Q: The target is a four helix bundle protein from Okeania sp. KiyG1, possibly a single domain of it.

Target sequence: MRESEYAESRADFVHQLRIAIKEANETQYWLELLHQADYINKKGFKSINQDCIEVIKILIAIIKSTTKNNY

Starting antibody Fv, with heavy (H:) and light (L:) chains each numbered sequentially: VH: EVQLVQSGAELKKPGESLKISCKASGYGSPLYFLVWVRQMPGEGLEWMGSILIANSIKRYSLSFEGRVTFSVDKSTTTAYLQWSSLKVSDSAIYYCARLGSSKSLNIYFAPWGQGTLVTVSS VL: DIVMTQSPSSLSASVGDRVTITCRASQSISDYLNWYQQKPGKAPKVLIYAASSLQSGIPSRFSGSGSGSHFTLTISSLQPEDFATYYCQESYDVIDITFGQGTKVEIK

Predicted complex (target, then binder):
Amino acid sequence: MRESEYAESRADFVHQLRIAIKEANETQYWLELLHQADYINKKGFKSINQDCIEVIKILIAIIKSTTKNNY
Amino acid sequence: EVQLVQSGAELKKPGESLKISCKASGYGSPLYFLVWVRQMPGEGLEWMGSILIANSIKRYSLSFEGRVTFSVDKSTTTAYLQWSSLKVSDSAIYYCARLGSSKSLNIYFAPWGQGTLVTVSS
Amino acid sequence: DIVMTQSPSSLSASVGDRVTITCRASQSISDYLNWYQQKPGKAPKVLIYAASSLQSGIPSRFSGSGSGSHFTLTISSLQPEDFATYYCQESYDVIDITFGQGTKVEIK
């Protein structure tokens, strides 16, 4: 893999992670709607919602790390 | 609570393909990052790359780009590490681990799988 | 790439000794440094994150200090179960991660 292609893949990876944050936020919204409509019970909602929170924290941490390194 | 269970030891010959697995036990979603780490005999830890299980967004380390493939079966929450043609120098223990974060957003690896020993010899 | 250099590569010490392991980064990494313990035949486990924060369930005899490019892991009173290899790992660039080469601690 060429050096310029590796640098582009780093930037592309960060871009994909920013999209993933948006998708995770939408997932939390849909989880709430499904719970309010009784499609998932309280235990199932709490477990999946905590997974969403955790992955969003990790995505934010990765992006902040990458942005910090570029300054 | 979550455990990562890796597939069993492998004894292979050079040129053979191989696919090893890492599976989260118990109830779990695909909403996490998994890392692969190599440890060659008597040596330290090498990060091979990371993959977001839910959508297969992945990053290989420069040393491993083009040498291995990460993949995921989301229906079973199983991650795979694959070689198309093994070399003797691929003999190592391969770990999977999850990315975790602190409240201050520090990233670390926990939990770890138990490791898969891969031995490649003629 | 950030190069992480540990010292010493190995040491022998007696139960009860104070042990110090150092880790240096090739550039400043603020406090984005983790310490792992790996016992023979076992997977690594995290001891310390953010240079000085003790992971839940880790004995208080383990402590970390430092910031920037120089870090230490201290075991205040070495126990028989502390026989292991210790690794530092930078978490400053978490999409191009590097580990130190390891420090093996042997108990006399």
């Amino acid at each position: 893999m060429r050096e310029s292609e590796y640098a582009e893949s780093r930037a592309d990876f960060v871009h994909q992670l920013r999209i993933a944050i948006k998708e995770a936020n939408e997932t939390q919204y849909w989880l709430e709607l499904l719970h309010q409509a009784d499609y998932i019970n309280k235990k199932g909602f709490k477990s999946i919602n905590q997974d969403c929170i955790e992955v969003i924290k990790i995505l934010i941490a990765i992006i902040k790390s990458t942005t910090k390194n570029n300054y | 609570e979550v455990q990562l269970v890796q597939s069993g030891a492998e004894l292979k010959k050079p040129g053979e393909s191989l696919k090893i697995s890492c599976k989260a036990s118990g109830y779990g979603s695909p909403l996490y990052f998994l890392v692969w780490v190599r440890q060659m005999p008597g040596e330290g830890l090498e990060w091979m790359g990371s993959i977001l299980i839910a959508n297969s967004i992945k990053r290989y380390s420069l040393s491993f780009e083009g040498r291995v493939t990460f993949s995921v079966d989301k229906s079973t929450t199983t991650a795979y590490l694959q070689w198309s043609s093994l070399k003797v120098s691929d003999s190592a223990i391969y770990y999977c681990a999850r990315l975790g974060s602190s409240k201050s957003l520090n990233i670390y690896f926990a939990p770890w799988g138990q490791g898969t020993l891969v031995t490649v010899s003629s | 790439d950030i190069v992480m250099t540990q010292s010493p590569s190995s040491l022998s010490a007696s139960v009860g000794d104070r042990v110090t392991i150092t880790c240096r980064a090739s550039q400043s990494i603020s406090d984005y440094l983790n310490w792992y313990q790996q016992k023979p035949g076992k997977a690594p486990k995290v001891l310390i994150y953010a240079a000085s924060s003790l992971q839940s369930g880790i004995p208080s005899r383990f402590s970390g200090s430092g910031s920037g490019s120089h870090f230490t892991l201290t075991i205040s009173s070495l126990q028989p179960e502390d026989f292991a290899t210790y690794y530092c790992q930078e978490s400053y660039d978490v999409i191009d991660i590097t580990f130190g080469q390891g420090t093996k601690v042997e108990i006399k």

A: All structures here are computed, and the effect of each sequence change is inferred from a predicted interface rather than measured.

Q: What does H:F33V+H:S101I+L:D93N do in the first round?

A: Predicted affinity falls. In the starting design, H:Phe33 rests against target Ile58, Leu59 and Ile62, H:Ser101 hydrogen-bonds to target Glu54, and L:Asp93 forms a salt bridge with target Arg10. The substitutions remove a ring, a hydroxyl and a charge together. The variant cannot be placed reliably, so any of them could be responsible.

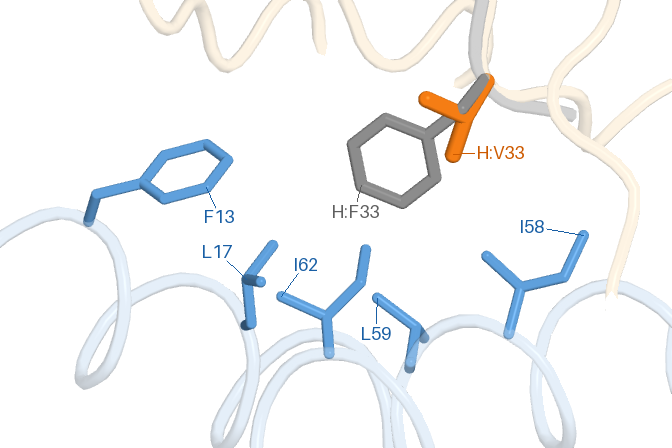
H:F33V on the earlier pose near target Ile58, Leu59 and Ile62, with the old side chain gray, the new one orange and target residues blue. Throughout, dashed lines are the polar contacts of just the one model drawn; the discussion ignores those that don't recur across predictions.

Q: What about L:Y92V?

A: It is computed to be unfavorable. L:Tyr92, in CDR-L3, lies against target Lys68. A short valine may not reach that lysine, though the variant's position is too uncertain to confirm this.

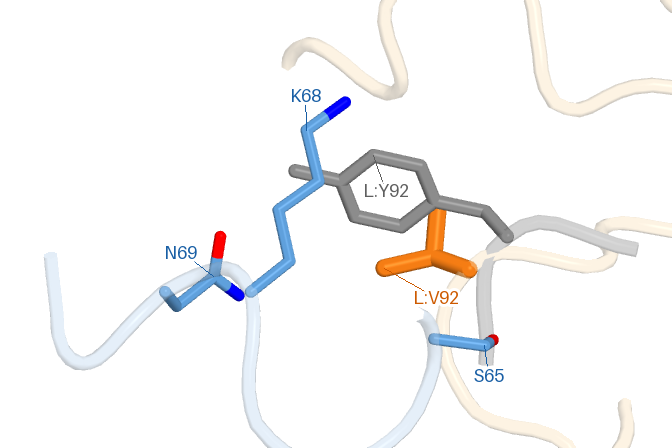
L:Y92V with target Ser65, Lys68 and Asn69.

Q: How does H:F33V+H:S101V fare?

A: The pair is predicted to impair binding, and no dependable pose emerges. L:Asp93 is intact this time, so heavy-chain changes alone can cause a decline. Less coverage of target Ile58, Leu59 and Ile62 is one candidate, and losing the hydroxyl that bonds to target Glu54 is another.

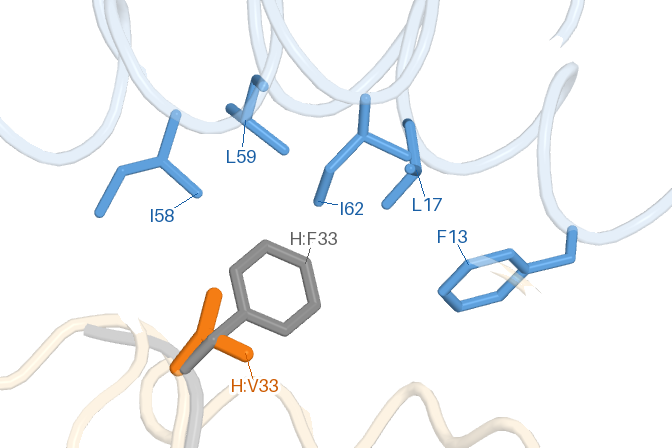
H:F33V on the earlier pose, with target Ile58, Leu59 and Ile62.

Q: And H:S102F, in CDR-H3?

A: Predicted affinity drops. H:Ser102 only grazes target Lys57. A phenyl ring might crowd the helix or disturb the loop, but the variant has no trustworthy placement, and that faint contact explains little.

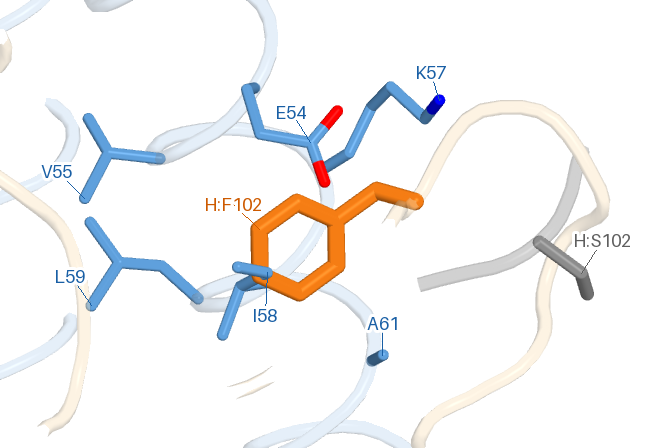
H:S102F on the earlier pose, near target Glu54, Lys57 and Ile58.

Q: What happens with H:L99W?

A: This is computed to be unfavorable. H:Leu99, near the base of CDR-H3, meets target Ile58. Tryptophan is also hydrophobic, but its rigid double ring may be too large for the space. The predicted arrangement is too doubtful to show a clash.

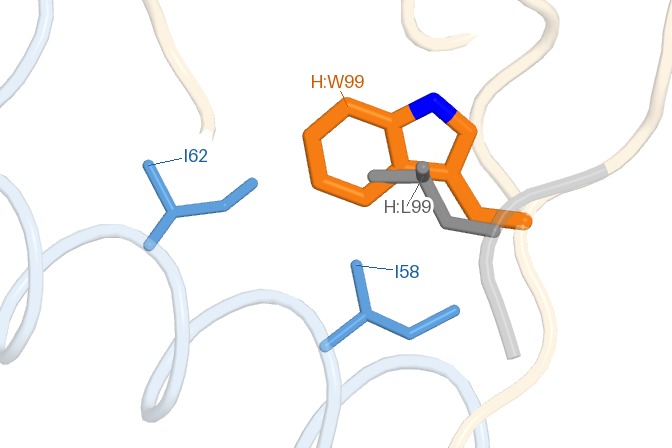
H:L99W with target Ile58 and Ile62.

Q: What is the result of H:L31K?

A: It is predicted to impair binding. H:Leu31, in CDR-H1, sits against target Asp51, Cys52 and Val55. Lysine could in principle pair with the aspartate, yet no credible pose appears. The spot probably suits a nonpolar side chain better than a partly buried charge.

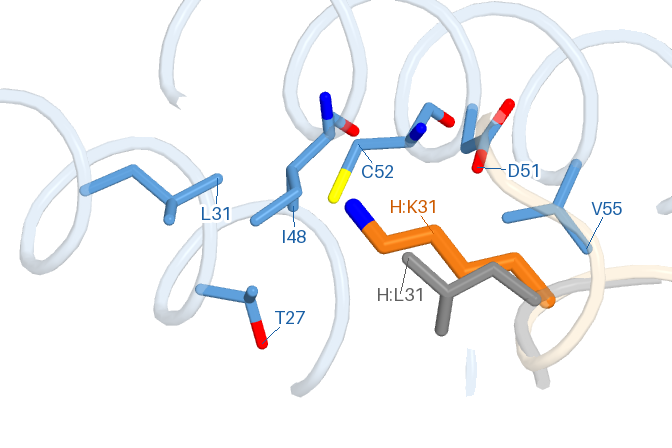
H:L31K on the earlier pose, near target Asp51, Cys52 and Val55.

Q: What does H:L99E do?

A: Predicted affinity is about the same. The antibody adopts a different pose, however. Where leucine touched target Ile58, H:Glu99 forms salt bridges with target Arg18 and Lys22 and leans against the lysine. This says little about whether the original site tolerates an acid. The starting design remains the current lead.

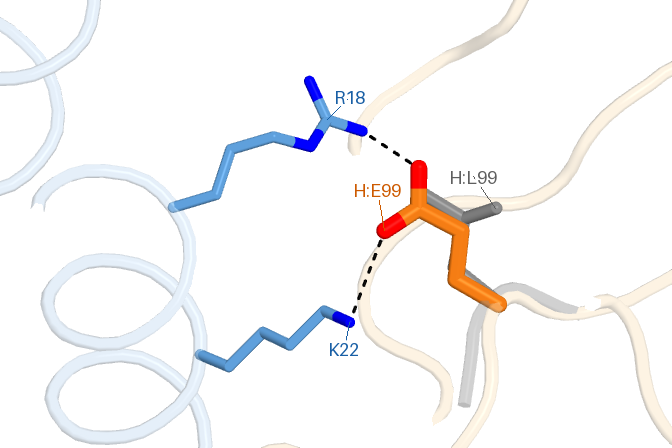
H:L99E with the old binder overlaid on the new pose, beside target Arg18 and Lys22.

Q: How about H:I107P?

A: Predicted affinity falls. H:Ile107, in CDR-H3, contacts target Ile58 and Ala61. Proline has less reach and constrains the backbone, so it could spoil either the packing or the loop's shape. With the pose unresolved, both remain possible.

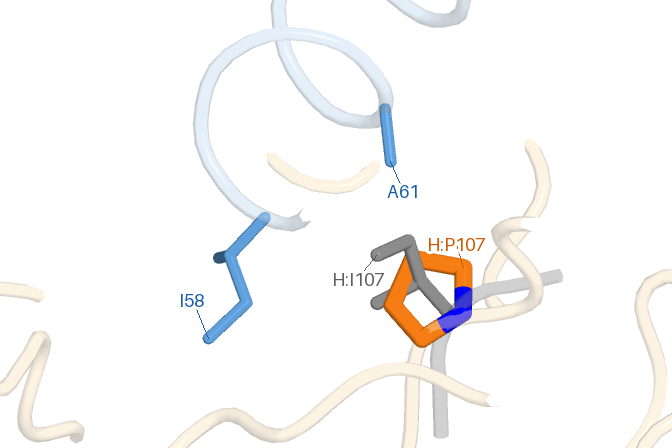
H:I107P with target Ile58 and Ala61.

Q: What comes of H:L31F+H:G100R?

A: The pair is predicted to improve binding and becomes the current lead. H:Phe31 keeps leucine's contacts with target Asp51 and Cys52, gives up Val55, and reaches Thr27 and Ile48. H:Gly100 merely brushed target Ile58, whereas H:Arg100 lies along target Glu54 and forms a salt bridge with it.

Elsewhere, H:Arg98 gains salt bridges to target Asp51 and Glu54, and H:Leu52 picks up target Val55. H:Ile57 loses target Phe13, and H:Arg59 loses its hydrogen bond and packing with target Tyr6. Broader nonpolar coverage and positive charge facing an acidic patch are both plausible benefits, but neither substitution is tested alone.

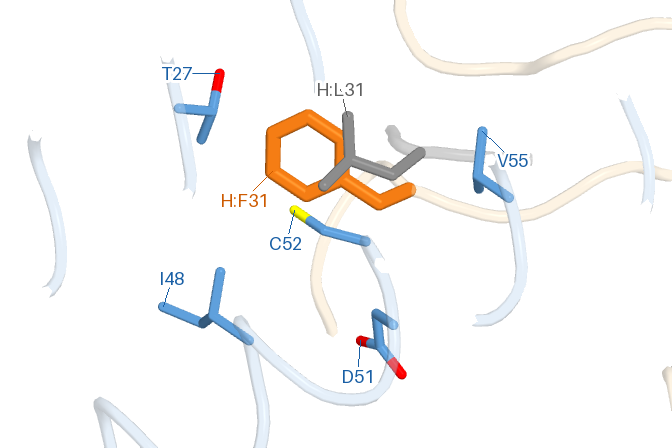
H:L31F with target Thr27, Ile48, Asp51, Cys52 and Val55.

Q: Building on that lead, what does H:L52I+H:R98N+L:Y92L give?

A: Predicted affinity falls sharply, and the complex has no reliable arrangement. In the lead, H:Arg98 pairs with target Asp51 and Glu54, H:Leu52 touches target Val55, and L:Tyr92 now just skims target Ser65. Neutral asparagine cannot make those salt bridges, which is a likely cost, though the other substitutions may contribute.

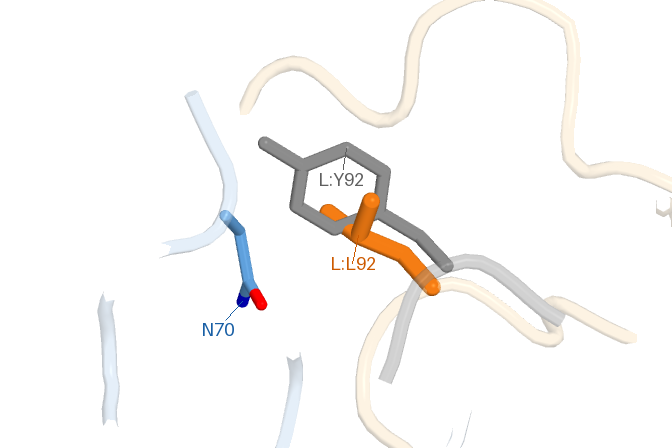
L:Y92L on the earlier pose, near target Asn70.

Q: And H:R98I+H:L99I+H:I107R?

A: This set is computed to be strongly unfavorable. It removes the H:Arg98 charge facing target Asp51 and Glu54, changes the branching of H:Leu99 beside target Ile58, and puts a charge where H:Ile107 meets that same isoleucine. No convincing pose is found. Both this round and the previous one replace H:Arg98, which suggests it matters without isolating it.

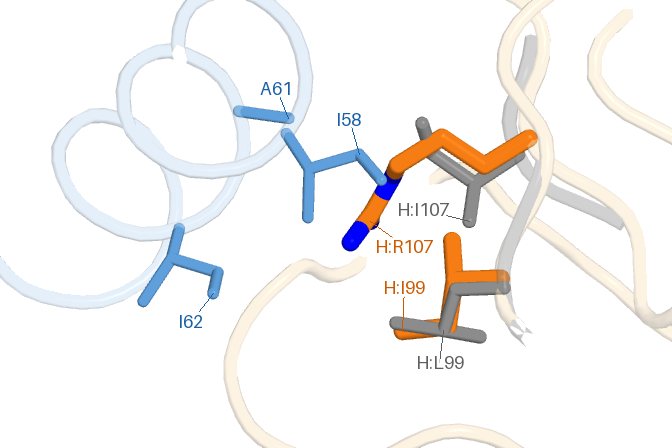
H:I107R and H:L99I on the earlier pose, with target Ile58, Ala61 and Ile62.

Q: What is the effect of H:G28I+H:L52Y+L:V94A?

A: Predicted affinity rises, making this the current lead. H:Tyr52, in CDR-H2, retains leucine's contact with target Val55 and extends to Ala20, so the larger ring appears to span neighboring helices. L:Ala94 gives up valine's contact with target Ala61 but keeps Ile62 and the backbone hydrogen bond to Ser65, which needs no particular side chain. H:Ile57 also regains target Phe13.

Neither glycine nor isoleucine at H:28 makes steady contact with the target. The tyrosine offers the most visible explanation, but the gain belongs to the set.

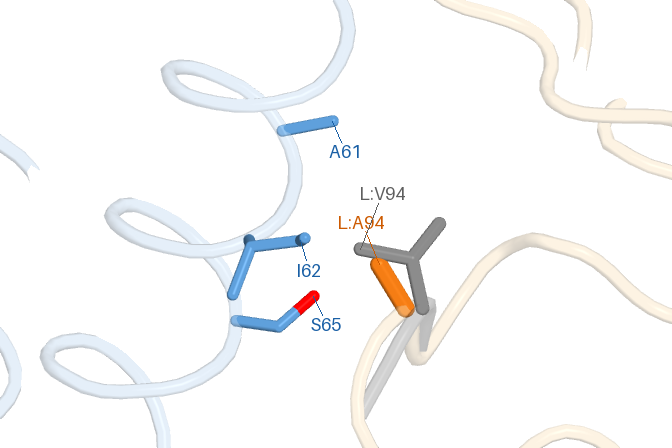
L:V94A with target Ala61, Ile62 and Ser65.

Q: What about H:I107L?

A: It is computed to be favorable and is carried into the current lead. By this stage H:Ile107 touches only target Ile58, while H:Leu107 touches both Ile58 and Ala61. Leucine has the same size but branches farther from the backbone, which probably fits this nonpolar surface better. Here the credit goes to a single substitution.

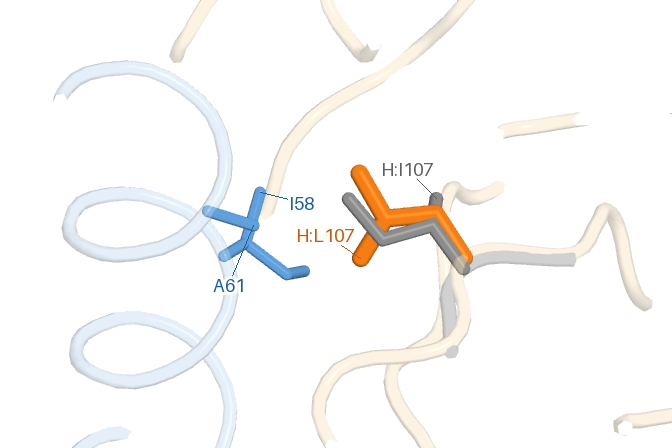
H:I107L with target Ile58 and Ala61.

Q: How does H:F33Y+H:I57F+H:R59K turn out?

A: It is predicted to impair binding severely. H:Tyr33 keeps target Ile58, Leu59 and Ile62 but loses Val55, which phenylalanine reaches in the lead. H:Phe57 meets target Phe13, Gln16 and Leu17 just as isoleucine does, and H:Lys59 settles against target Phe13, which arginine hardly reaches.

H:Tyr52 loses target Ala20, and H:Ser101 shifts from target Ile58 to Lys57. H:Asn55 gains a hydrogen bond to target Glu23, and L:Ile95 gains contact with target Ile62. These exchanges do not account for so large a decline. Burying the tyrosine hydroxyl among nonpolar residues is one possible cost.

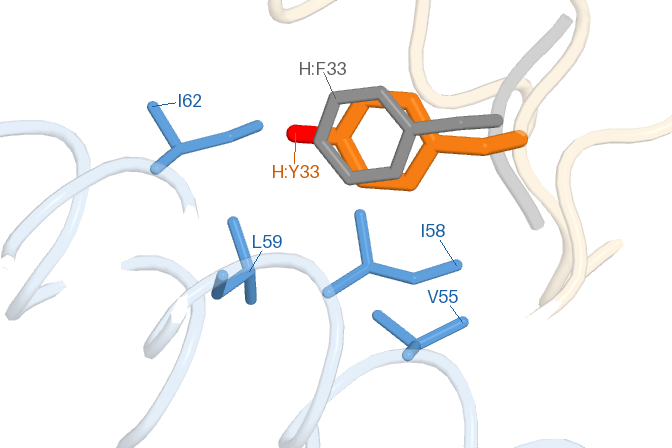
H:F33Y with target Val55, Ile58, Leu59 and Ile62.

Q: What does L:I95L do?

A: Predicted affinity goes down. L:Ile95, in CDR-L3, lies against target Ser65 and Thr66, and leucine keeps both while adding Phe13. However, H:Ile57 loses target Phe13, and H:Ser101 loses target Ile58. The new branching may gain a local contact at the expense of the heavy chain's fit, so the same swap can have opposite effects at different sites.

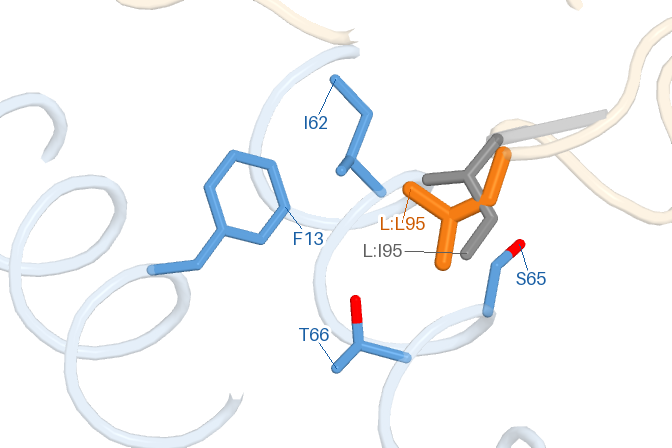
L:I95L with target Phe13, Ser65 and Thr66.

Q: And H:S101Y+L:Y92N?

A: The pair is computed to be roughly neutral, so the current lead stays. H:Tyr101 preserves serine's backbone hydrogen bond to target Glu54 and its contact with Ile58, and adds packing against Glu54 and Lys57. L:Asn92 makes a backbone hydrogen bond with target Asn69, where tyrosine only brushed Ser65.

H:Asn55 gains a hydrogen bond to target Glu23 and H:Leu62 reaches target Tyr6, but H:Leu105 loses target Lys57 and H:Arg59 comes near the like charge of target Arg10. The gains and costs may cancel.

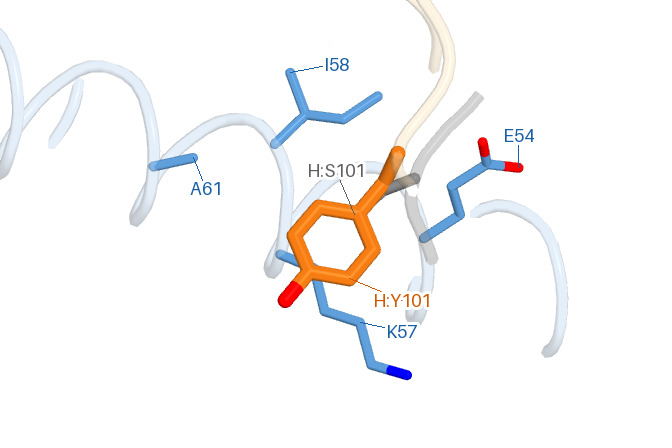
H:S101Y with target Glu54, Lys57 and Ile58.

Q: Which design is best overall?

A: It is the one carrying H:G28I+H:L31F+H:L52Y+H:G100R+H:I107L+L:V94A. Its predicted binding is far better than that of the starting design, though the modelled interface is only moderately confident.

Final sequence: VH: EVQLVQSGAELKKPGESLKISCKASGYISPFYFLVWVRQMPGEGLEWMGSIYIANSIKRYSLSFEGRVTFSVDKSTTTAYLQWSSLKVSDSAIYYCARLRSSKSLNLYFAPWGQGTLVTVSS VL: DIVMTQSPSSLSASVGDRVTITCRASQSISDYLNWYQQKPGKAPKVLIYAASSLQSGIPSRFSGSGSGSHFTLTISSLQPEDFATYYCQESYDAIDITFGQGTKVEIK

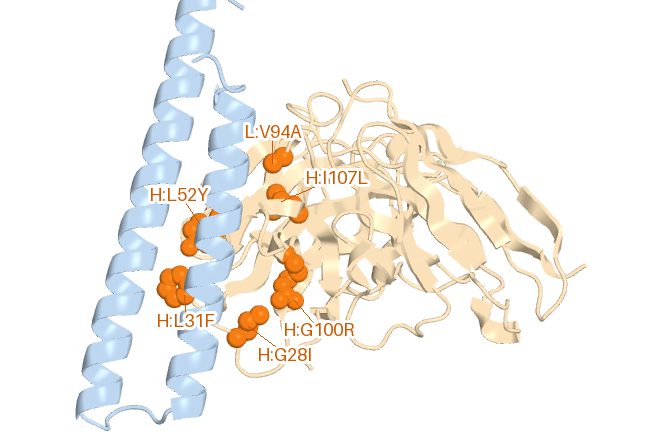
The whole final complex, with the target pale blue, the binder pale orange and side chains that differ from the start as orange spheres.

Q: What does this target want from a binder?

A: The predictions favor nonpolar coverage of the helix face formed by target Val55, Ile58, Leu59, Ala61 and Ile62. H:Phe33 supplies a central ring, with leucines at H:99 and H:107 against target Ile58. Aromatic side chains broaden the footprint, with H:Phe31 reaching target Thr27 and Ile48 and H:Tyr52 reaching target Ala20, although each arrives with other substitutions. H:Ile57 covers target Phe13, Gln16 and Leu17.

They also favor positive charge opposite target Asp51 and Glu54, provided by H:Arg98 and H:Arg100 and supported by hydrogen bonds from H:Ser29 and the H:Ser101 backbone. On the light chain, a small L:Ala94 suffices for the backbone bond to target Ser65, and isoleucine is preferred to leucine at L:95.

The predictions argue against lysine at H:31, tryptophan at H:99, phenylalanine at H:102, proline at H:107 and, in the starting design, valine at L:92. Replacing H:Phe33 or H:Arg98 also looks risky, though that evidence comes only from combined substitutions. Extra contacts alone do not ensure higher predicted affinity, so each needs weighing against what the rest of the interface loses.